Engineer: The target is the DUF721 domain-containing protein from Luteibaculum oceani.

Target sequence: MLFTLSIKRQNSEPLGAVIKRLLKAYRLNDKYYKVAIEEEWKQLMGPLITKHTESIYYKEGKLVIKLSSAVLRQELSFGKEKIMRSINKALGEPIIKTVELR

Starting binder: MSLREALRRLRREFRRLLAEHHAEKLARYARFGFSEEERRETFEFNMRRIDEAFDRIERRLERLERAQ

In silico complex, binder last:
């Protein structure tokens, strides 16, 4: 579905990349993506995991999620890359480069 | 220029580019026998996706402003 959010005309950028650059110009990119990631995390993981999420930190590509349950942390660690890809896809731009579960 | 005005202008530009792309593909799709209905449905779907993406961005900016 990248075609629908990336209007192809020689060297055109995807919408997500344009939005990222615009947000950075206004110095809102990290704050905006923290809000966006919180929403996408809730949708992706559901209420149980969200309830056990103590904090979400995002800055310059680094996502750190603090979980109150060691069992959930271990279970989710097996899917860190899938979580990253799912949230990046939902945001339309690979703004998350690394994921750390604490 | 305000971020909201910049976003409104950007939405208009993406919608314009989609319309140009659709017009360019009409002759190609007609050659391959795709129905006019299929072409219109695809165009409307893509236009809706653009609008939904910008609506989400605007909603998130409103939330950010309220959270202070």
């Amino acid at each position: 579905m990248l075609f629908t959010l990336s209007i192809k005309r020689q060297n055109s950028e995807p919408l997500g990349a344009v939005i990222k650059r615009l947000l950075k110009a206004y110095r809102l990119n990290d704050k905006y993506y923290k809000v966006a990631i919180e929403e996408e995390w809730k949708q992706l993981m559901g209420p149980l995991i969200t309830k056990h999420t103590e904090s979400i930190y995002y800055k310059e590509g680094k996502l750190v999620i603090k979980l109150s349950s060691a069992v959930l942390r271990q279970e989710l660690s097996f899917g860190k890359e899938k979580i990253m890809r799912s949230i990046n896809k939902a945001l339309g731009e690979p703004i998350i480069k690394t994921v750390e579960l604490r | 220029m305000s971020l909201r005005e910049a976003l409104r202008r950007l939405r208009r530009e993406f919608r314009r580019l989609l319309a140009e792309h659709h017009a360019e593909k009409l002759a190609r799709y007609a050659r391959f026998g795709f129905s006019e209905e299929e072409r219109r449905e695809t165009f409307e779907f893509n236009m809706r996706r653009i609008d939904e993406a910008f609506d989400r961005i605007e909603r998130r900016l409103e939330r950010l402003e309220r959270a202070q």

All structures and effects discussed here come from computation, not from experiment.

Is binding lost with R to E at position 49, L to M at 61 and L to Q at 64?

Analyst: Yes, predicted binding declines sharply, and the mutant cannot be placed reliably. In the starting binder's second helix, R49 only grazes the target, L61 rests against target Y32, and L64 against target K31 and V35. Polar glutamine may suit that greasy contact poorly, but no substitution is tested alone.

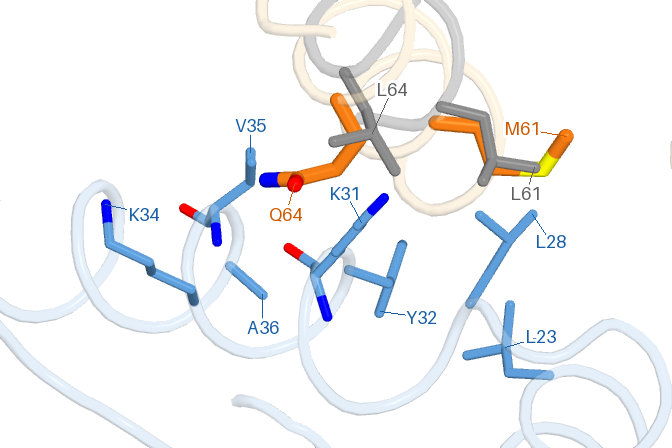
L to Q at 64 and L to M at 61, overlaid on the earlier pose near target K31, Y32 and V35, with old side chains gray, new ones orange and target residues blue. These views use one predicted model apiece and draw its polar contacts as dashes; the description keeps to bonds found in a majority of the models.

Engineer: What's the effect of F to Y at position 54 with R to K at 60?

Analyst: Negative, and heavily so in the prediction, which finds no dependable pose. Binder F54 lies against target L15 and I19, where an added hydroxyl may be unwelcome. Binder R60 covers target Y32, V35 and A36 and forms salt bridges with E39 and E40; lysine keeps the charge but has less reach.

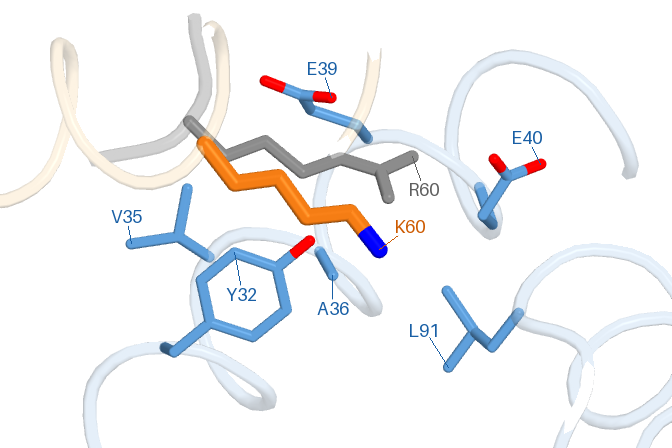
R to K at 60, overlaid on the earlier pose near target Y32, V35, E39 and E40.

Engineer: What would you expect from L to M at position 3 with E to W at 24?

Analyst: Expect much weaker binding, likely, with no trustworthy placement. Both sit in the binder's first helix, where L3 nestles against target L22 and Y26 and E24 makes no lasting contact. Flexible methionine may fit less snugly, though tryptophan could also be responsible.

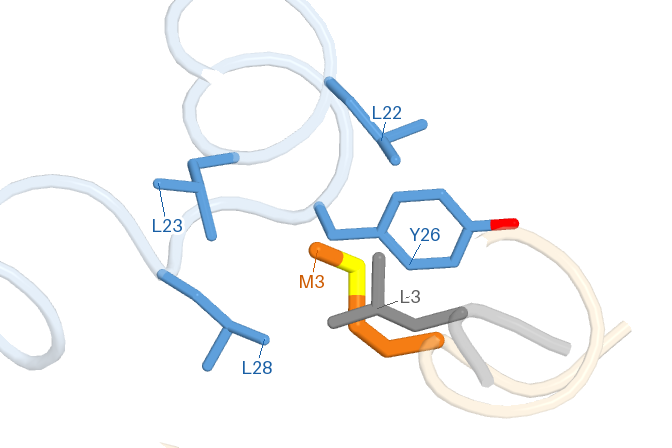
L to M at 3, beside target L22, L23, Y26 and L28.

Engineer: If we introduce E to D at position 20, A to E at 53 and F to H at 54, should the binder improve?

Analyst: No, expect a steep decline. Binder position 20 stays out of contact, and E53 leans on target L15 more than alanine does. But H54 loses target I19 and only brushes L15, suggesting this patch prefers a nonpolar ring. The pose shifts, creating contacts elsewhere while binder M1 and L3 let go of target Y26.

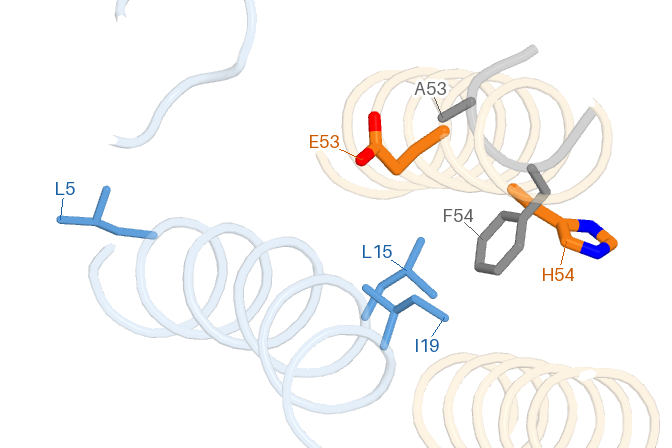
A to E at 53 and F to H at 54, near target L5, L15 and I19.

Engineer: Is binding lost with L to R at position 3 and E to Q at 24?

Analyst: Yes, predicted binding falls a long way, and the pose is unresolved. Binder position 24 has no steady contact to lose, so I suspect arginine, which brings a charge to the hydrophobic surface of target L22 and Y26.

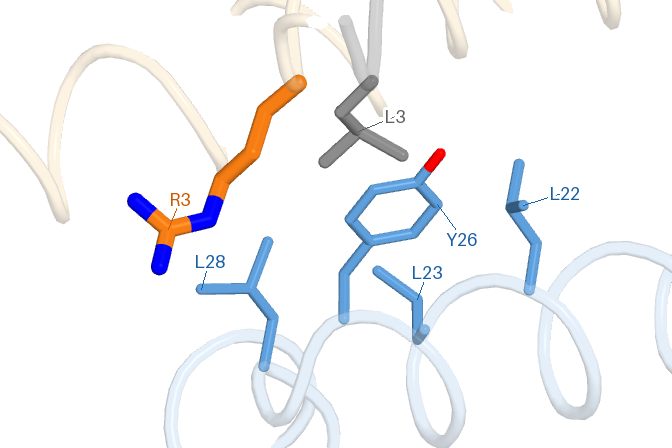
L to R at 3, beside target L22, Y26 and L28.

Engineer: What's the effect of L to N at position 18, F to M at 45 and R to M at 60?

Analyst: Negative, by a wide predicted margin, with no credible pose. Binder L18 makes no stable target contact, but might support the binder's own fold. Binder F45 touches target M1, and methionine at 60 cannot form the salt bridges to target E39 and E40. These effects cannot be separated.

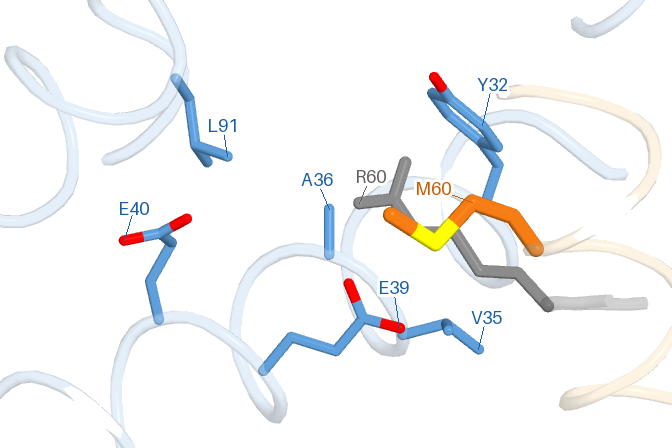
R to M at 60, near target Y32, V35, E39 and E40.

Engineer: What would you expect from R to I at position 60 with L to V at 64?

Analyst: Expect stronger binding, probably. Binder I60 keeps the contacts with target Y32, V35 and A36, and V64 keeps K31 and V35. Position 60 gives up its salt bridges, so they appear dispensable, and binder R56 now pairs with target E40. Isoleucine's compact, branched shape may suit this largely nonpolar patch, though valine could share the credit. This mutant becomes the current lead.

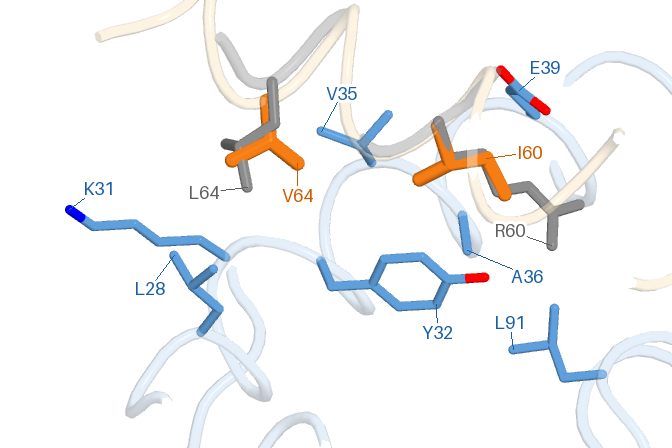
R to I at 60 and L to V at 64, near target K31, Y32, V35 and A36.

Engineer: If we introduce L to F at position 3 and F to P at 14, should the binder improve?

Analyst: No, expect a large decline. Binder F3 adds target L23 and L28 to its contacts, but binder L7 loses target L22. At 14, the ring resting on target L15 gives way to a proline that just skims target I7. Proline also lacks the backbone hydrogen a helix needs, so it may distort the first helix.

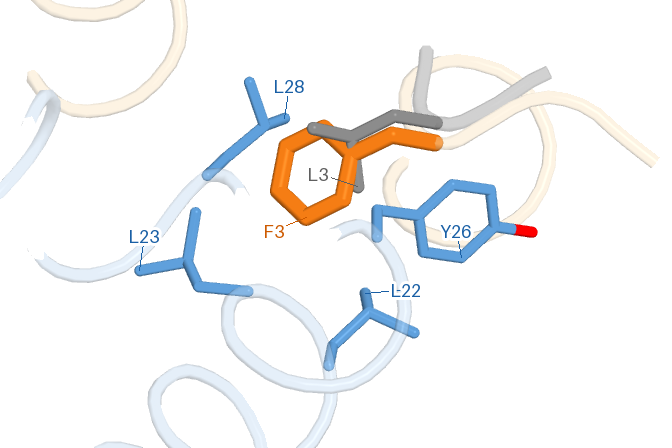
L to F at 3, beside target L22, L23, Y26 and L28.

Engineer: Is binding lost with L to M at position 10, N to H at 46 and R to N at 63?

Analyst: Yes, predicted binding drops severely, leaving the placement uncertain. Binder L10 meets target V18, N46 is marginal, and R63 lies against target V35 and pairs with E39. Short, neutral asparagine cannot supply that salt bridge, which is one possible cause.

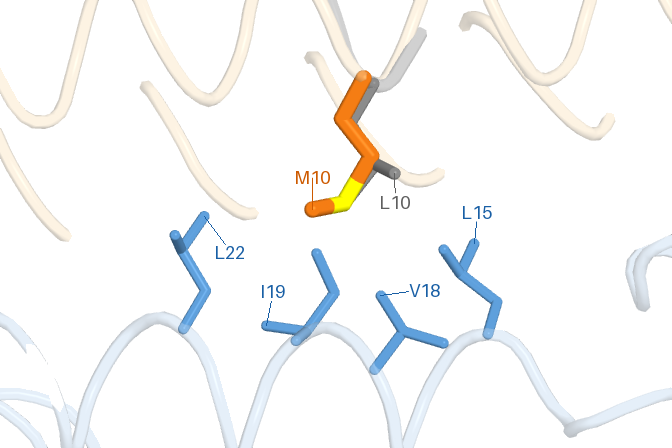
L to M at 10, near target L15, V18, I19 and L22.

Engineer: What's the effect of M to L at position 1, R to K at 49 and L to N at 61?

Analyst: Negative, strongly, and the model settles on no reliable pose. Binder M1 hydrogen-bonds to target Y26 through its backbone, which leucine could also do, and R49 hardly reaches the target. The likelier problem is polar asparagine replacing the leucine against target Y32.

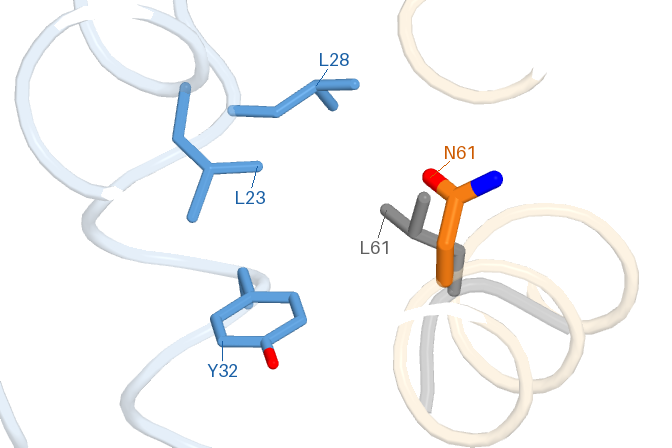
L to N at 61, overlaid on the earlier pose near target L23, L28 and Y32.

Engineer: What would you expect from L to V at position 3, L to I at 10 and K to N at 25?

Analyst: Expect tighter binding, probably. Binder V3 holds target L22 and Y26 and gains L28, while I10 adds target L22 to V18. Binder A6 moves from target L22 to Y26, and position 25 remains out of contact. The branched side chains may seat the first helix better, though neither is tested alone. All three substitutions carry into the current lead.

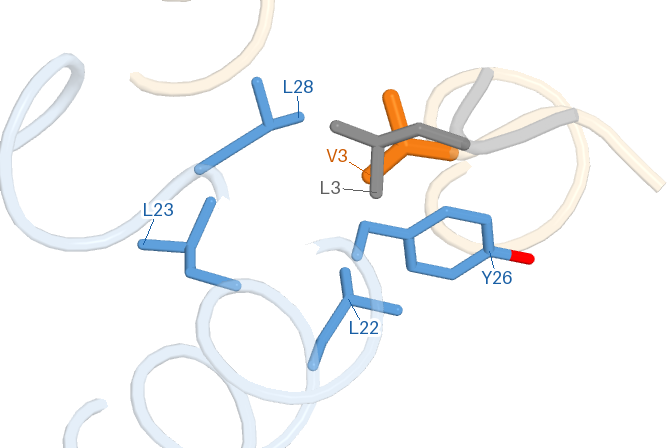
L to V at 3, beside target L22, Y26 and L28.

Engineer: If we introduce M to P at position 1 and F to D at 45, should the binder improve?

Analyst: No, expect no meaningful change. Binder P1, in the opening loop, keeps the hydrogen bond to target Y26, as makes sense for a backbone contact. Binder F45 has no persistent contact in the current lead, and neither does aspartate. The lead stands.

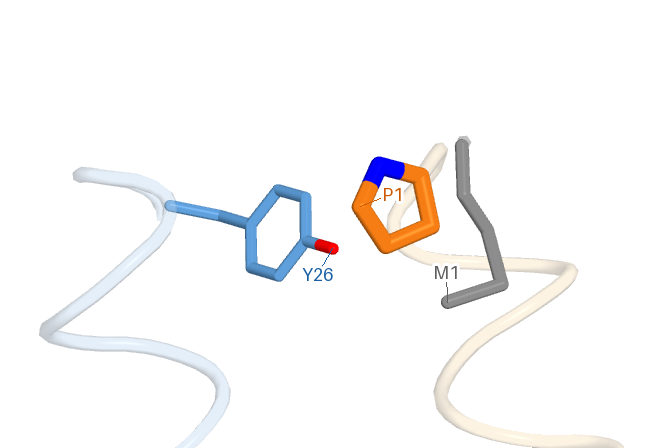
M to P at 1, beside target Y26.

Engineer: Is binding lost with H to Q at position 21, T to I at 42 and R to D at 49?

Analyst: No, it's predicted to be preserved, although the pose shifts. None of these binder positions has a steady contact in the current lead, and afterward Q21 merely grazes target K8. They seem peripheral, and the lead is unchanged.

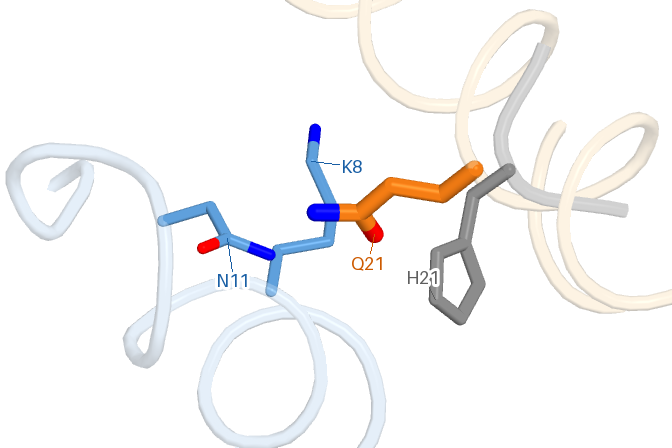
H to Q at 21, near target K8 and N11.

Engineer: What's the effect of R to D at position 49 with A to K at 53?

Analyst: Neutral, as modelled, so neither is kept. Binder position 49 stays clear of the target. Binder K53 makes fuller contact with target L15 than alanine does, presumably through its hydrocarbon stem, without a net benefit.

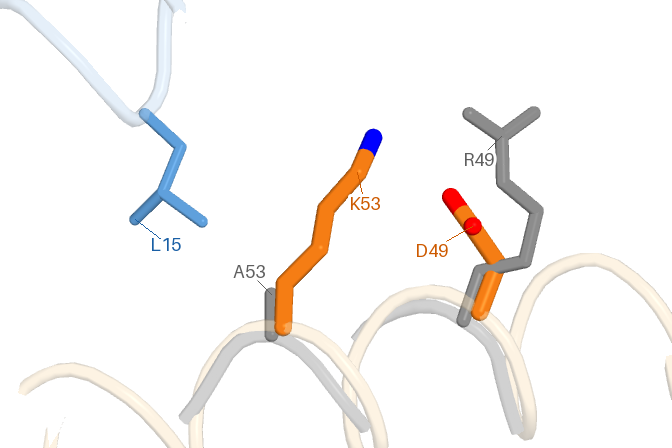
A to K at 53 and R to D at 49, with target L15.

Engineer: What would you expect from S to D at position 2, E to F at 13 and I to V at 60?

Analyst: Expect far weaker binding, likely. Binder position 2 still brushes target Y26, position 13 loses a faint touch on target I7, and V60 keeps target Y32, V35 and A36. Some contacts even appear elsewhere, so the contacts don't explain the drop. Valine may simply fill the space less well.

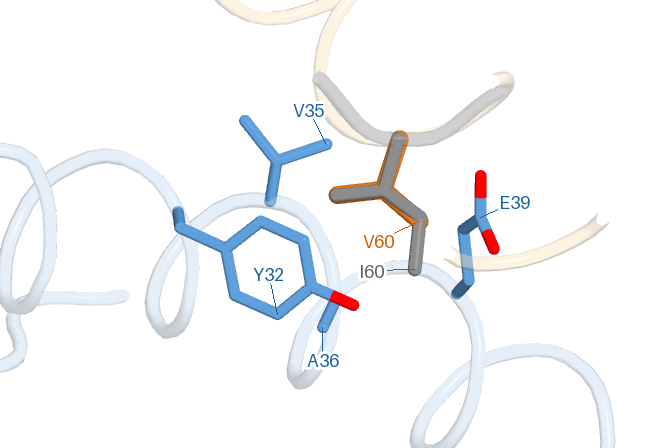
I to V at 60, near target Y32, V35, A36 and E39.

Engineer: If we introduce S to D at position 2 and R to W at 56, should the binder improve?

Analyst: No, expect a decline. Binder W56 reaches target M1, A36 and L91 and hydrogen-bonds to E39. However, the salt bridge from 56 to target E40 goes, as does that from binder R59 to target E39. Charge pairing may matter more here than bulk, though D2, still skimming target Y26, could contribute.

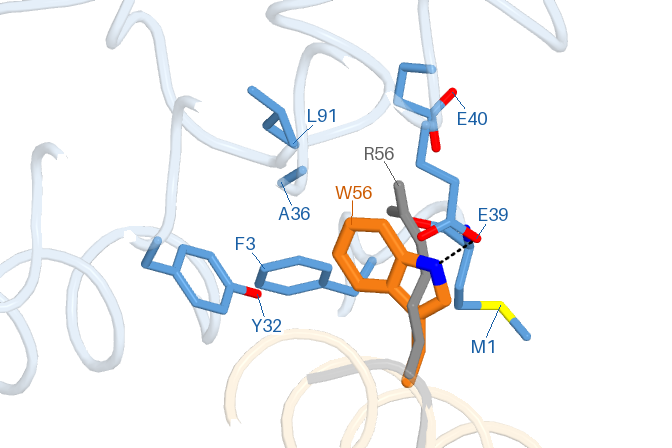
R to W at 56, near target M1, A36, E39, E40 and L91.

Engineer: Which design is best overall?

Analyst: The current lead, with L to V at 3, L to I at 10, K to N at 25, R to I at 60 and L to V at 64. It is predicted to bind better than the start, with a confidently modelled interface.

Final sequence: MSVREALRRIRREFRRLLAEHHAENLARYARFGFSEEERRETFEFNMRRIDEAFDRIERILERVERAQ

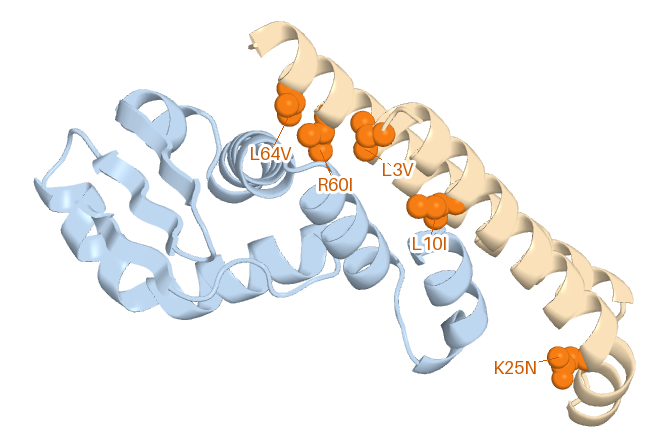
The final complex, with the target pale blue, the binder pale orange and side chains that differ from the start as orange spheres.

Engineer: What does this target want from a binder?

Analyst: The predictions favor hydrophobic side chains along both helices, with positive charge beside them. In the first helix, binder V3, A6, L7, I10 and F14 cover target L15, V18, L22, Y26 and L28. In the second, binder F54 meets target L15, while I57, I60, L61 and V64 cover target I19, K31, Y32, V35 and A36. Binder R56, R59 and R63 pair with target E39 and E40.

Shape seems to matter too: the favored mutants carry valine at 3 and 64 and isoleucine at 10 and 60. Binder positions 1, 21, 42, 45, 49 and 53 tolerate some change in the final design. The predictions argue against polar replacements at 3, 54, 61 and 64, proline within the first helix, and losing the arginines at 56 and 63. Every mutant combines substitutions, so these individual preferences remain inferences.